The target was 2-oxo-4-hydroxy-4-carboxy-5-ureidoimidazoline decarboxylase, an enzyme of purine breakdown, from the Terrabacteria group. Its site was a stretch of helices and connecting loops, and the binder was an antibody Fv, numbered sequentially along each chain. All structures and binding outcomes here were computed, and none came from an assay.

Target sequence: MNLEAVNLLSKEAFVERVGWVFEHSPWIAEQAWAQRPWASLEALQQSLVQVVQQAPKEAQLALLRAHPDLGSRARMAPASVAEQKGAGLDALSPAEYERIQALNRAYTGKFGFPFILAVRGKTKADILQAMEQRLHNSPEVEFQTALEEVFKIARFRLTDLLQRE

Starting design: VH: DVQLQESGPGLVKPSQSLSLTCTVTGYSITDGREWNWIRQFPGNELEWMGYIDDDGSTYYNPSLKSRISITRDTSKNQFFLQLNPVTTEDTATYYCARPRGQSYIFAYWGQGTLVTVSA VL: DIKMTQSPSLMSASPGEKVTMTCSASSSVYLVYWYQQKPRSSPKPWIYLAVPLASGVPARFSGSGSGTSYSLTISSMEAEDAATYYCQQGDEDLYTFGAGTKLEIK

The two are predicted to dock like this:
Amino acid sequence: MNLEAVNLLSKEAFVERVGWVFEHSPWIAEQAWAQRPWASLEALQQSLVQVVQQAPKEAQLALLRAHPDLGSRARMAPASVAEQKGAGLDALSPAEYERIQALNRAYTGKFGFPFILAVRGKTKADILQAMEQRLHNSPEVEFQTALEEVFKIARFRLTDLLQRE
Amino acid sequence: DVQLQESGPGLVKPSQSLSLTCTVTGYSITDGREWNWIRQFPGNELEWMGYIDDDGSTYYNPSLKSRISITRDTSKNQFFLQLNPVTTEDTATYYCARPRGQSYIFAYWGQGTLVTVSA
Amino acid sequence: DIKMTQSPSLMSASPGEKVTMTCSASSSVYLVYWYQQKPRSSPKPWIYLAVPLASGVPARFSGSGSGTSYSLTISSMEAEDAATYYCQQGDEDLYTFGAGTKLEIK
């Protein structure tokens, strides 16, 4: 689907086709739709990001909390399954699985939301290193880092959407 | 936009089969996920019954698993509920419904059809 | 499965009053949604993910909560807010709804 087609979508169609780029958060696309038309992918992304940035902190936390744990064997959105499979998170050894689960518990215990990383182009070793390093961030730094990772994930998903059909 | 409409008999006898149709317009049932049946009892309690997915896979409420079947006809853009056998406790308004986007909030509902199970 | 318990089952409020209703989950959940239902209508999405409002929902509504305890608040009751409100969890494979809170105008 190209950007011209996106600009012509009704609100309901826009939310259906674009809203999935933010995990379980179609409210972001619902609110951004009023800012159509967009001249570029960057403008479209900026509209979506602005909705998140202007939302109350509690809504931002809800967005973060809606993400699955990395390496989770629980139900996930199809886009999250594909992204984690591309990073090899569907083929963890028992030891790797247990280590990732321990890091997920430590991170969520400290920050109150799951560890979020745009995993496209990363190895299991890159992911583990990021988990260990970011666990030492302050809560304020990590909250902003997590939101930035959500925006990167959305950008990858938007890029795929606008390249294809 | 997506529209859902329930149809079927409003009266069914106990021990018989309840069969309902959901007709979908404005969207192909093979392009979207989670085509659901939800019912609302006379006391207003809501119960999720199950769904059929875009690939034809089905998922059911365990409380109904022995009695429920959800199927589809993609050429007619319809999906179906069968509940067999029924008792008077199955008297309810039956909705077909679908979540918005990749979320679990039900944003698309039919108008609902009342089914009374009575001797 | 995760049971969602709403309280109170029935309440009333005068115009301008603050209204708060609660939804309690039998175990910790993250994906909590709220619906408004008026007579002879299907439920409508009202609050996503405990907090963000659905399109068209007045700003006097707010959602809050985490873990097992969630609430919906109306800062100043209006007559059009008289309805039944349902919470729902989406964390399990099995969706479950609260029994509803019926809100009436005095």

Each round made one change to the baseline, the best design up to then.

The thing to know about the opening change, light-chain Y48W, is that it greatly weakened the predicted interaction. Framework residue Tyr48 had rested against the target's Pro26, Trp27 and Glu30 and hydrogen-bonded to Glu30. The tryptophan variant could not be placed reliably, though a larger ring without the hydroxyl may simply have fitted badly.

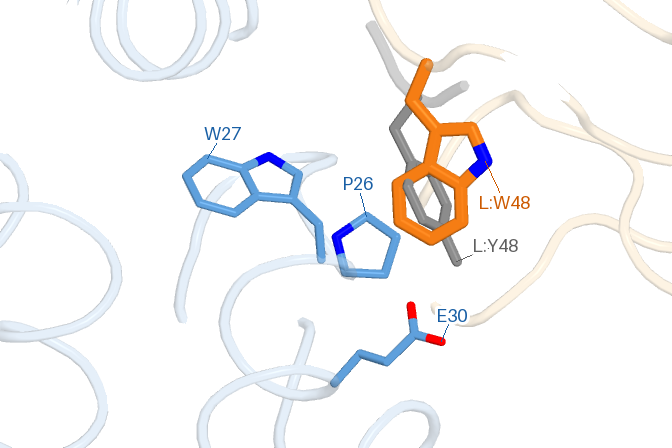
Light-chain Y48W beside target Pro26, Trp27 and Glu30, with the old side chain gray, the new one orange and target residues blue. These views use one predicted model apiece and draw its polar contacts as dashes; the description keeps to bonds found in a majority of the models.

Predicted binding after light-chain Y48N was worse than the baseline's. Again the pose was uncertain. Asparagine can hydrogen-bond but lacks tyrosine's reach and flat face, so the two rounds suggested that ring and hydroxyl mattered together. Tyr48 stayed.

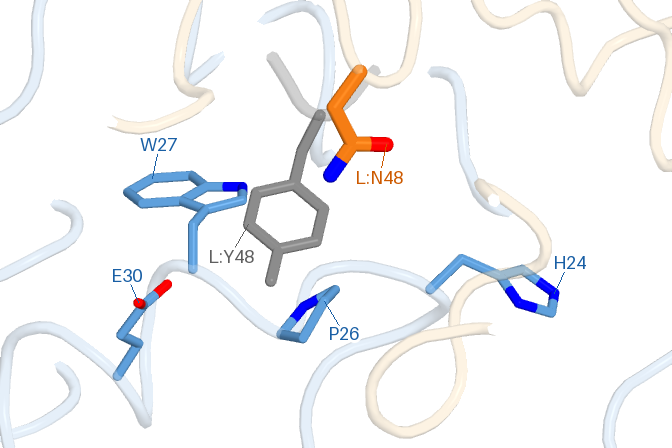
Light-chain Y48N with target His24, Pro26, Trp27 and Glu30.

Introduced into CDR-H3, heavy-chain Y104R greatly improved modelled binding. The tyrosine had touched the target's His24 and Arg75, hydrogen-bonding to the latter. Arginine kept only the His24 contact, and heavy-chain Gln102 lost its backbone hydrogen bond to His24. These contacts did not explain the gain, but Arg104 entered the baseline.

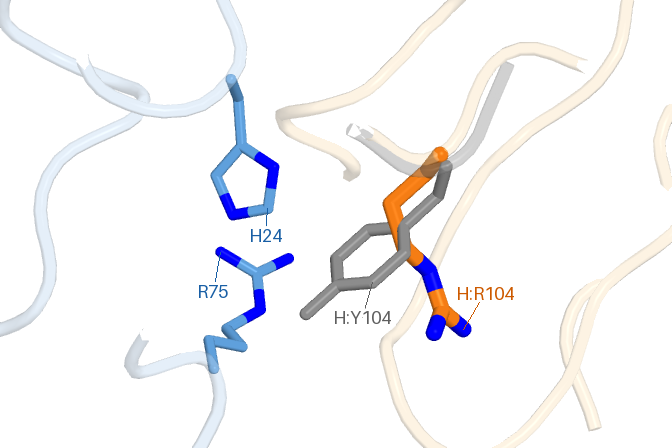
Heavy-chain Y104R with target His24 and Arg75.

Heavy-chain Y27L, in CDR-H1, left the predicted interaction essentially alone. Tyr27 had only grazed the target's Glu16, and leucine made no lasting contact, as might be expected at the rim of an interface. Elsewhere, light-chain Gly65 gained a backbone hydrogen bond to target Glu58, while heavy-chain Asp1 lost its bond to target Ser10. The baseline stood.

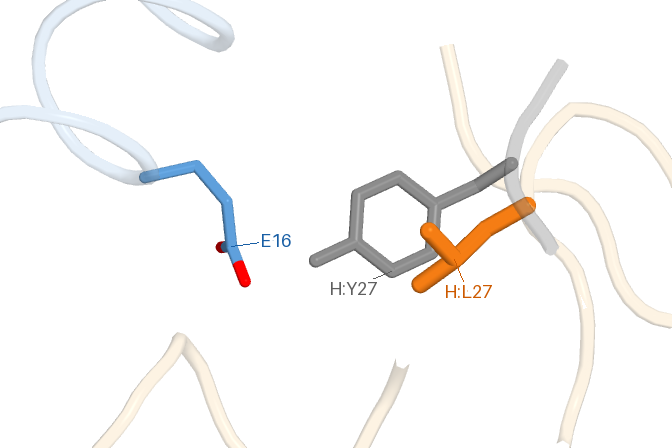
Heavy-chain Y27L with target Glu16.

With heavy-chain Q102I, computed binding was far worse than the baseline's. Gln102, in CDR-H3, had lain against the target's Trp20. Isoleucine gave no trustworthy pose, so I could only guess that branching next to the backbone crowded the loop or restricted its shape. The change was dropped.

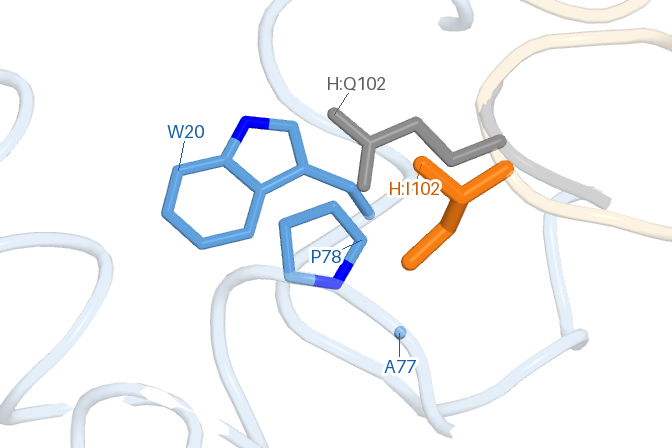
Heavy-chain Q102I with target Trp20, Ala77 and Pro78.

In the next round, light-chain Y30R greatly improved predicted binding. This CDR-L1 tyrosine had leaned on the target's Arg65 and Arg75. Arginine still lay against Arg65 and added hydrogen bonds to the backbone of Arg65, Ala66 and His67. Here a helix gives way to a loop, and exposed carbonyls at such a spot suit a positively charged donor, which probably explained the gain. Heavy-chain Gln102 also recovered its bond to target His24, touched Pro78 and hydrogen-bonded to the backbone of Ala79. Arg30 was carried forward.

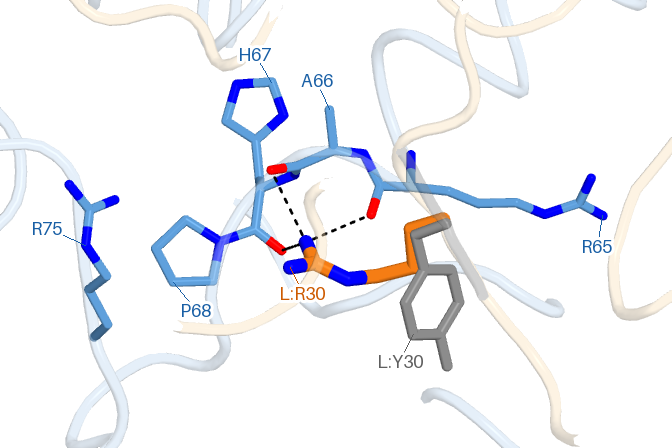
Light-chain Y30R with target Arg65, Ala66, His67, Pro68 and Arg75.

The point about heavy-chain Q102G is that it hardly altered the modelled interaction. Glycine gave up the contacts with the target's Trp20, Pro78 and Ala79 but kept a backbone hydrogen bond to His24. Heavy-chain Arg33 also left target Pro78, and light-chain Leu49 left target Ser25. Since glycine was tolerated and isoleucine was not, room for the loop seemed more important than side-chain packing. Gln102 remained.

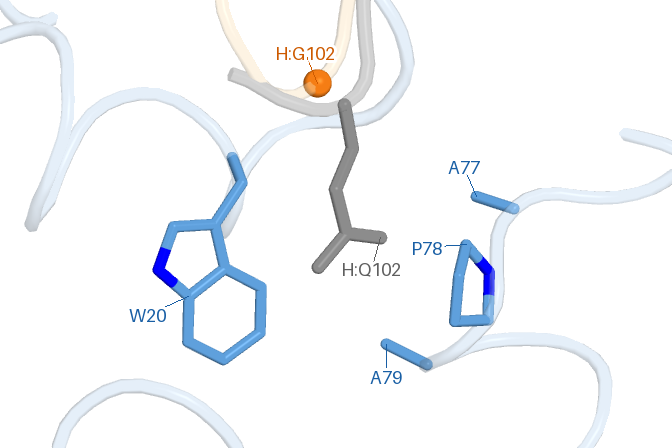
Heavy-chain Q102G with target Trp20, Ala77, Pro78 and Ala79.

Predicted binding after heavy-chain Y108L was on par with the baseline's. Tyr108, in CDR-H3, had touched the target's Glu12 and hydrogen-bonded to Glu16. Leucine held neither, and light-chain Gly65 lost its bond to target Glu58. Those contacts apparently contributed little, and the baseline was unchanged.

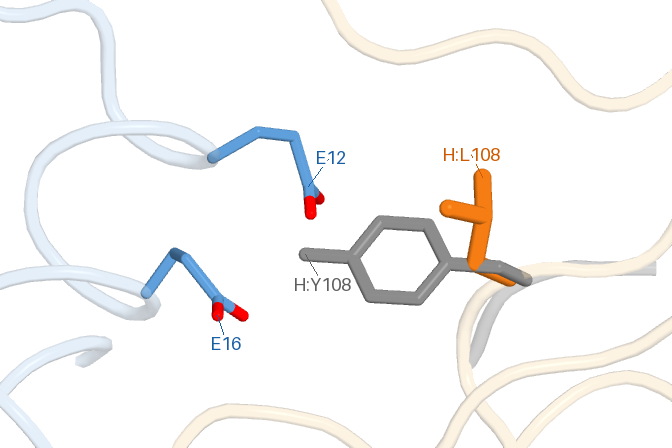
Heavy-chain Y108L with target Glu12 and Glu16.

Placed in CDR-L2, light-chain P52Y severely impaired computed binding. Proline had nestled against the target's Trp27 and Ala59. Tyrosine kept Trp27 and hydrogen-bonded to Gln31, but lost Ala59. Heavy-chain Gln102 also let go of target Pro78 and Ala79, and heavy-chain Tyr108 of target Glu12, which suggested that the bulky ring had shifted the whole Fv. Pro52 was retained.

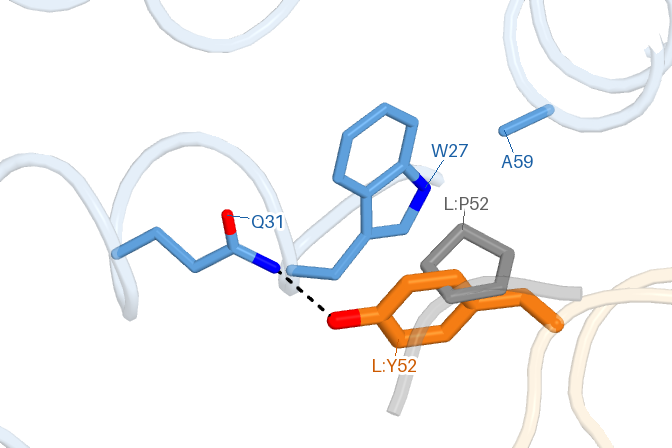
Light-chain P52Y with target Trp27, Gln31 and Ala59.

Heavy-chain Y108N left the predicted interaction about where it was. Asparagine hydrogen-bonded to the target's Glu12, in place of tyrosine's packing there and its bond to Glu16. With aromatic, aliphatic and small polar residues faring alike, the position looked permissive. The baseline kept Tyr108.

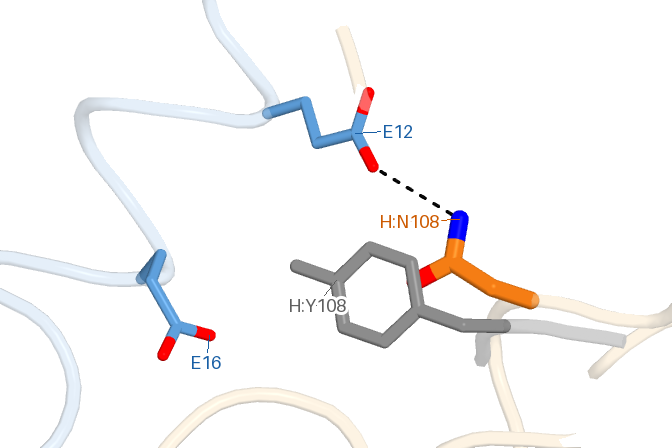
Heavy-chain Y108N with target Glu12 and Glu16.

Modelled binding after heavy-chain R100Y was better than the baseline's. This CDR-H3 arginine had lain on the target's Val15 and Pro26 and formed a salt bridge with Glu30. Tyrosine gave up the bridge but covered Val15, Glu16 and Pro26, and a ring may have suited that partly nonpolar patch better than a charge. Along the heavy chain, Val2 gained a backbone hydrogen bond to target Glu12, Tyr108 settled against target Glu16, and Arg33 no longer sat close to the like charge of target Arg75. Against that, Gln102 lost its bond to target His24, and Ser103 its contact with target Pro26. Tyr100 joined the baseline.

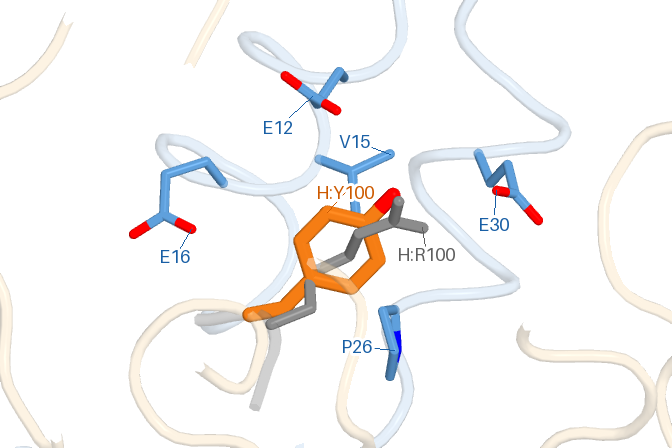
Heavy-chain R100Y with target Glu12, Val15, Glu16, Pro26 and Glu30.

In CDR-H1, heavy-chain R33N had no appreciable effect on predicted binding. Arginine had rested on the target's Pro78, which the shorter asparagine merely brushed. That contact seemed dispensable, and the change was not adopted.

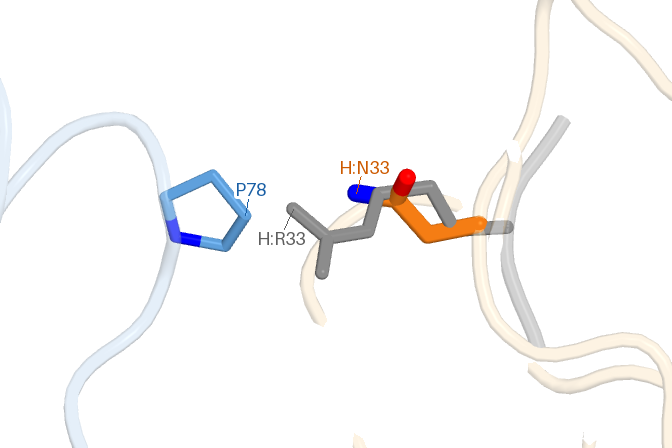
Heavy-chain R33N with target Pro78.

What to know about heavy-chain E34Y is that it weakened the computed interaction. Glu34, also in CDR-H1, had formed a salt bridge with the target's Arg75, whereas tyrosine only skimmed Pro78. Heavy-chain Ser103 regained target Pro26, but Tyr100 lost target Glu16, and Arg104 moved off target Arg75. The acid had probably both anchored Arg75 and offset the positive charge of Arg104 beside it. Glu34 stayed.

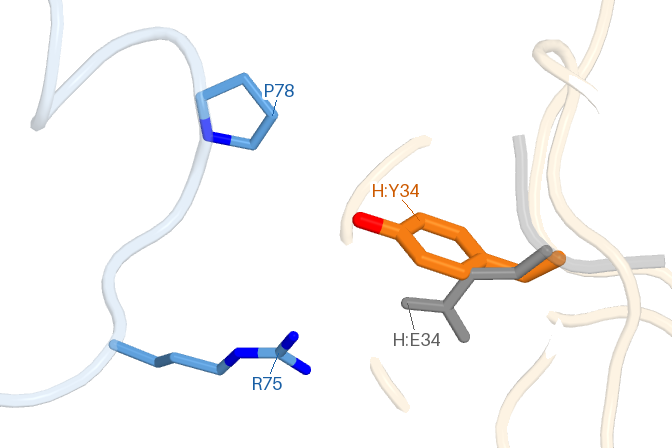
Heavy-chain E34Y with target Arg75 and Pro78.

Predicted binding after light-chain P52M was level with the baseline's. Methionine touched the target's Trp27 and Ala59, just as proline had. Set beside the tyrosine result, this suggested that a nonpolar side chain able to reach both mattered more than proline's rigidity. The baseline held.

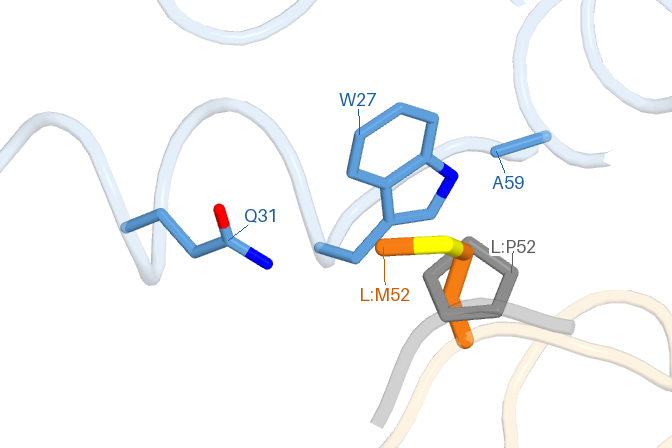
Light-chain P52M with target Trp27, Gln31 and Ala59.

The best design overall carried heavy-chain Y104R and R100Y with light-chain Y30R. It was predicted to bind far better than the starting design, and its interface was modelled with confidence.

Final design: VH: DVQLQESGPGLVKPSQSLSLTCTVTGYSITDGREWNWIRQFPGNELEWMGYIDDDGSTYYNPSLKSRISITRDTSKNQFFLQLNPVTTEDTATYYCARPYGQSRIFAYWGQGTLVTVSA VL: DIKMTQSPSLMSASPGEKVTMTCSASSSVRLVYWYQQKPRSSPKPWIYLAVPLASGVPARFSGSGSGTSYSLTISSMEAEDAATYYCQQGDEDLYTFGAGTKLEIK

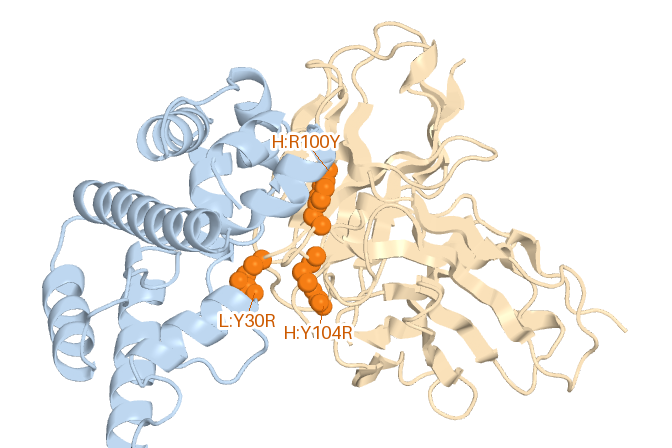
The whole final complex, with the target pale blue, the binder pale orange and side chains that differ from the start as orange spheres.

On the light chain, the predictions favored Tyr48 over the target's Pro26, Trp27 and Glu30, a compact or flexible nonpolar residue at 52 against Trp27 and Ala59, and Arg30 donating hydrogen bonds to the backbone around Ala66 and His67. On the heavy chain, they favored an aromatic ring at 100 over the target's Val15 and Pro26, an acid at 34 facing Arg75, and arginine at 104, for reasons that stayed unclear. Heavy-chain Arg98 and light-chain Asp93 formed salt bridges with target Glu16 and Arg75 respectively, but were never varied.

Heavy-chain positions 27, 33 and 108 tolerated the substitutions tried, and 102 accepted glutamine or glycine. The predictions argued against tryptophan or asparagine at light-chain 48, tyrosine at light-chain 52, isoleucine at heavy-chain 102, and trading the acid at heavy-chain 34 for tyrosine.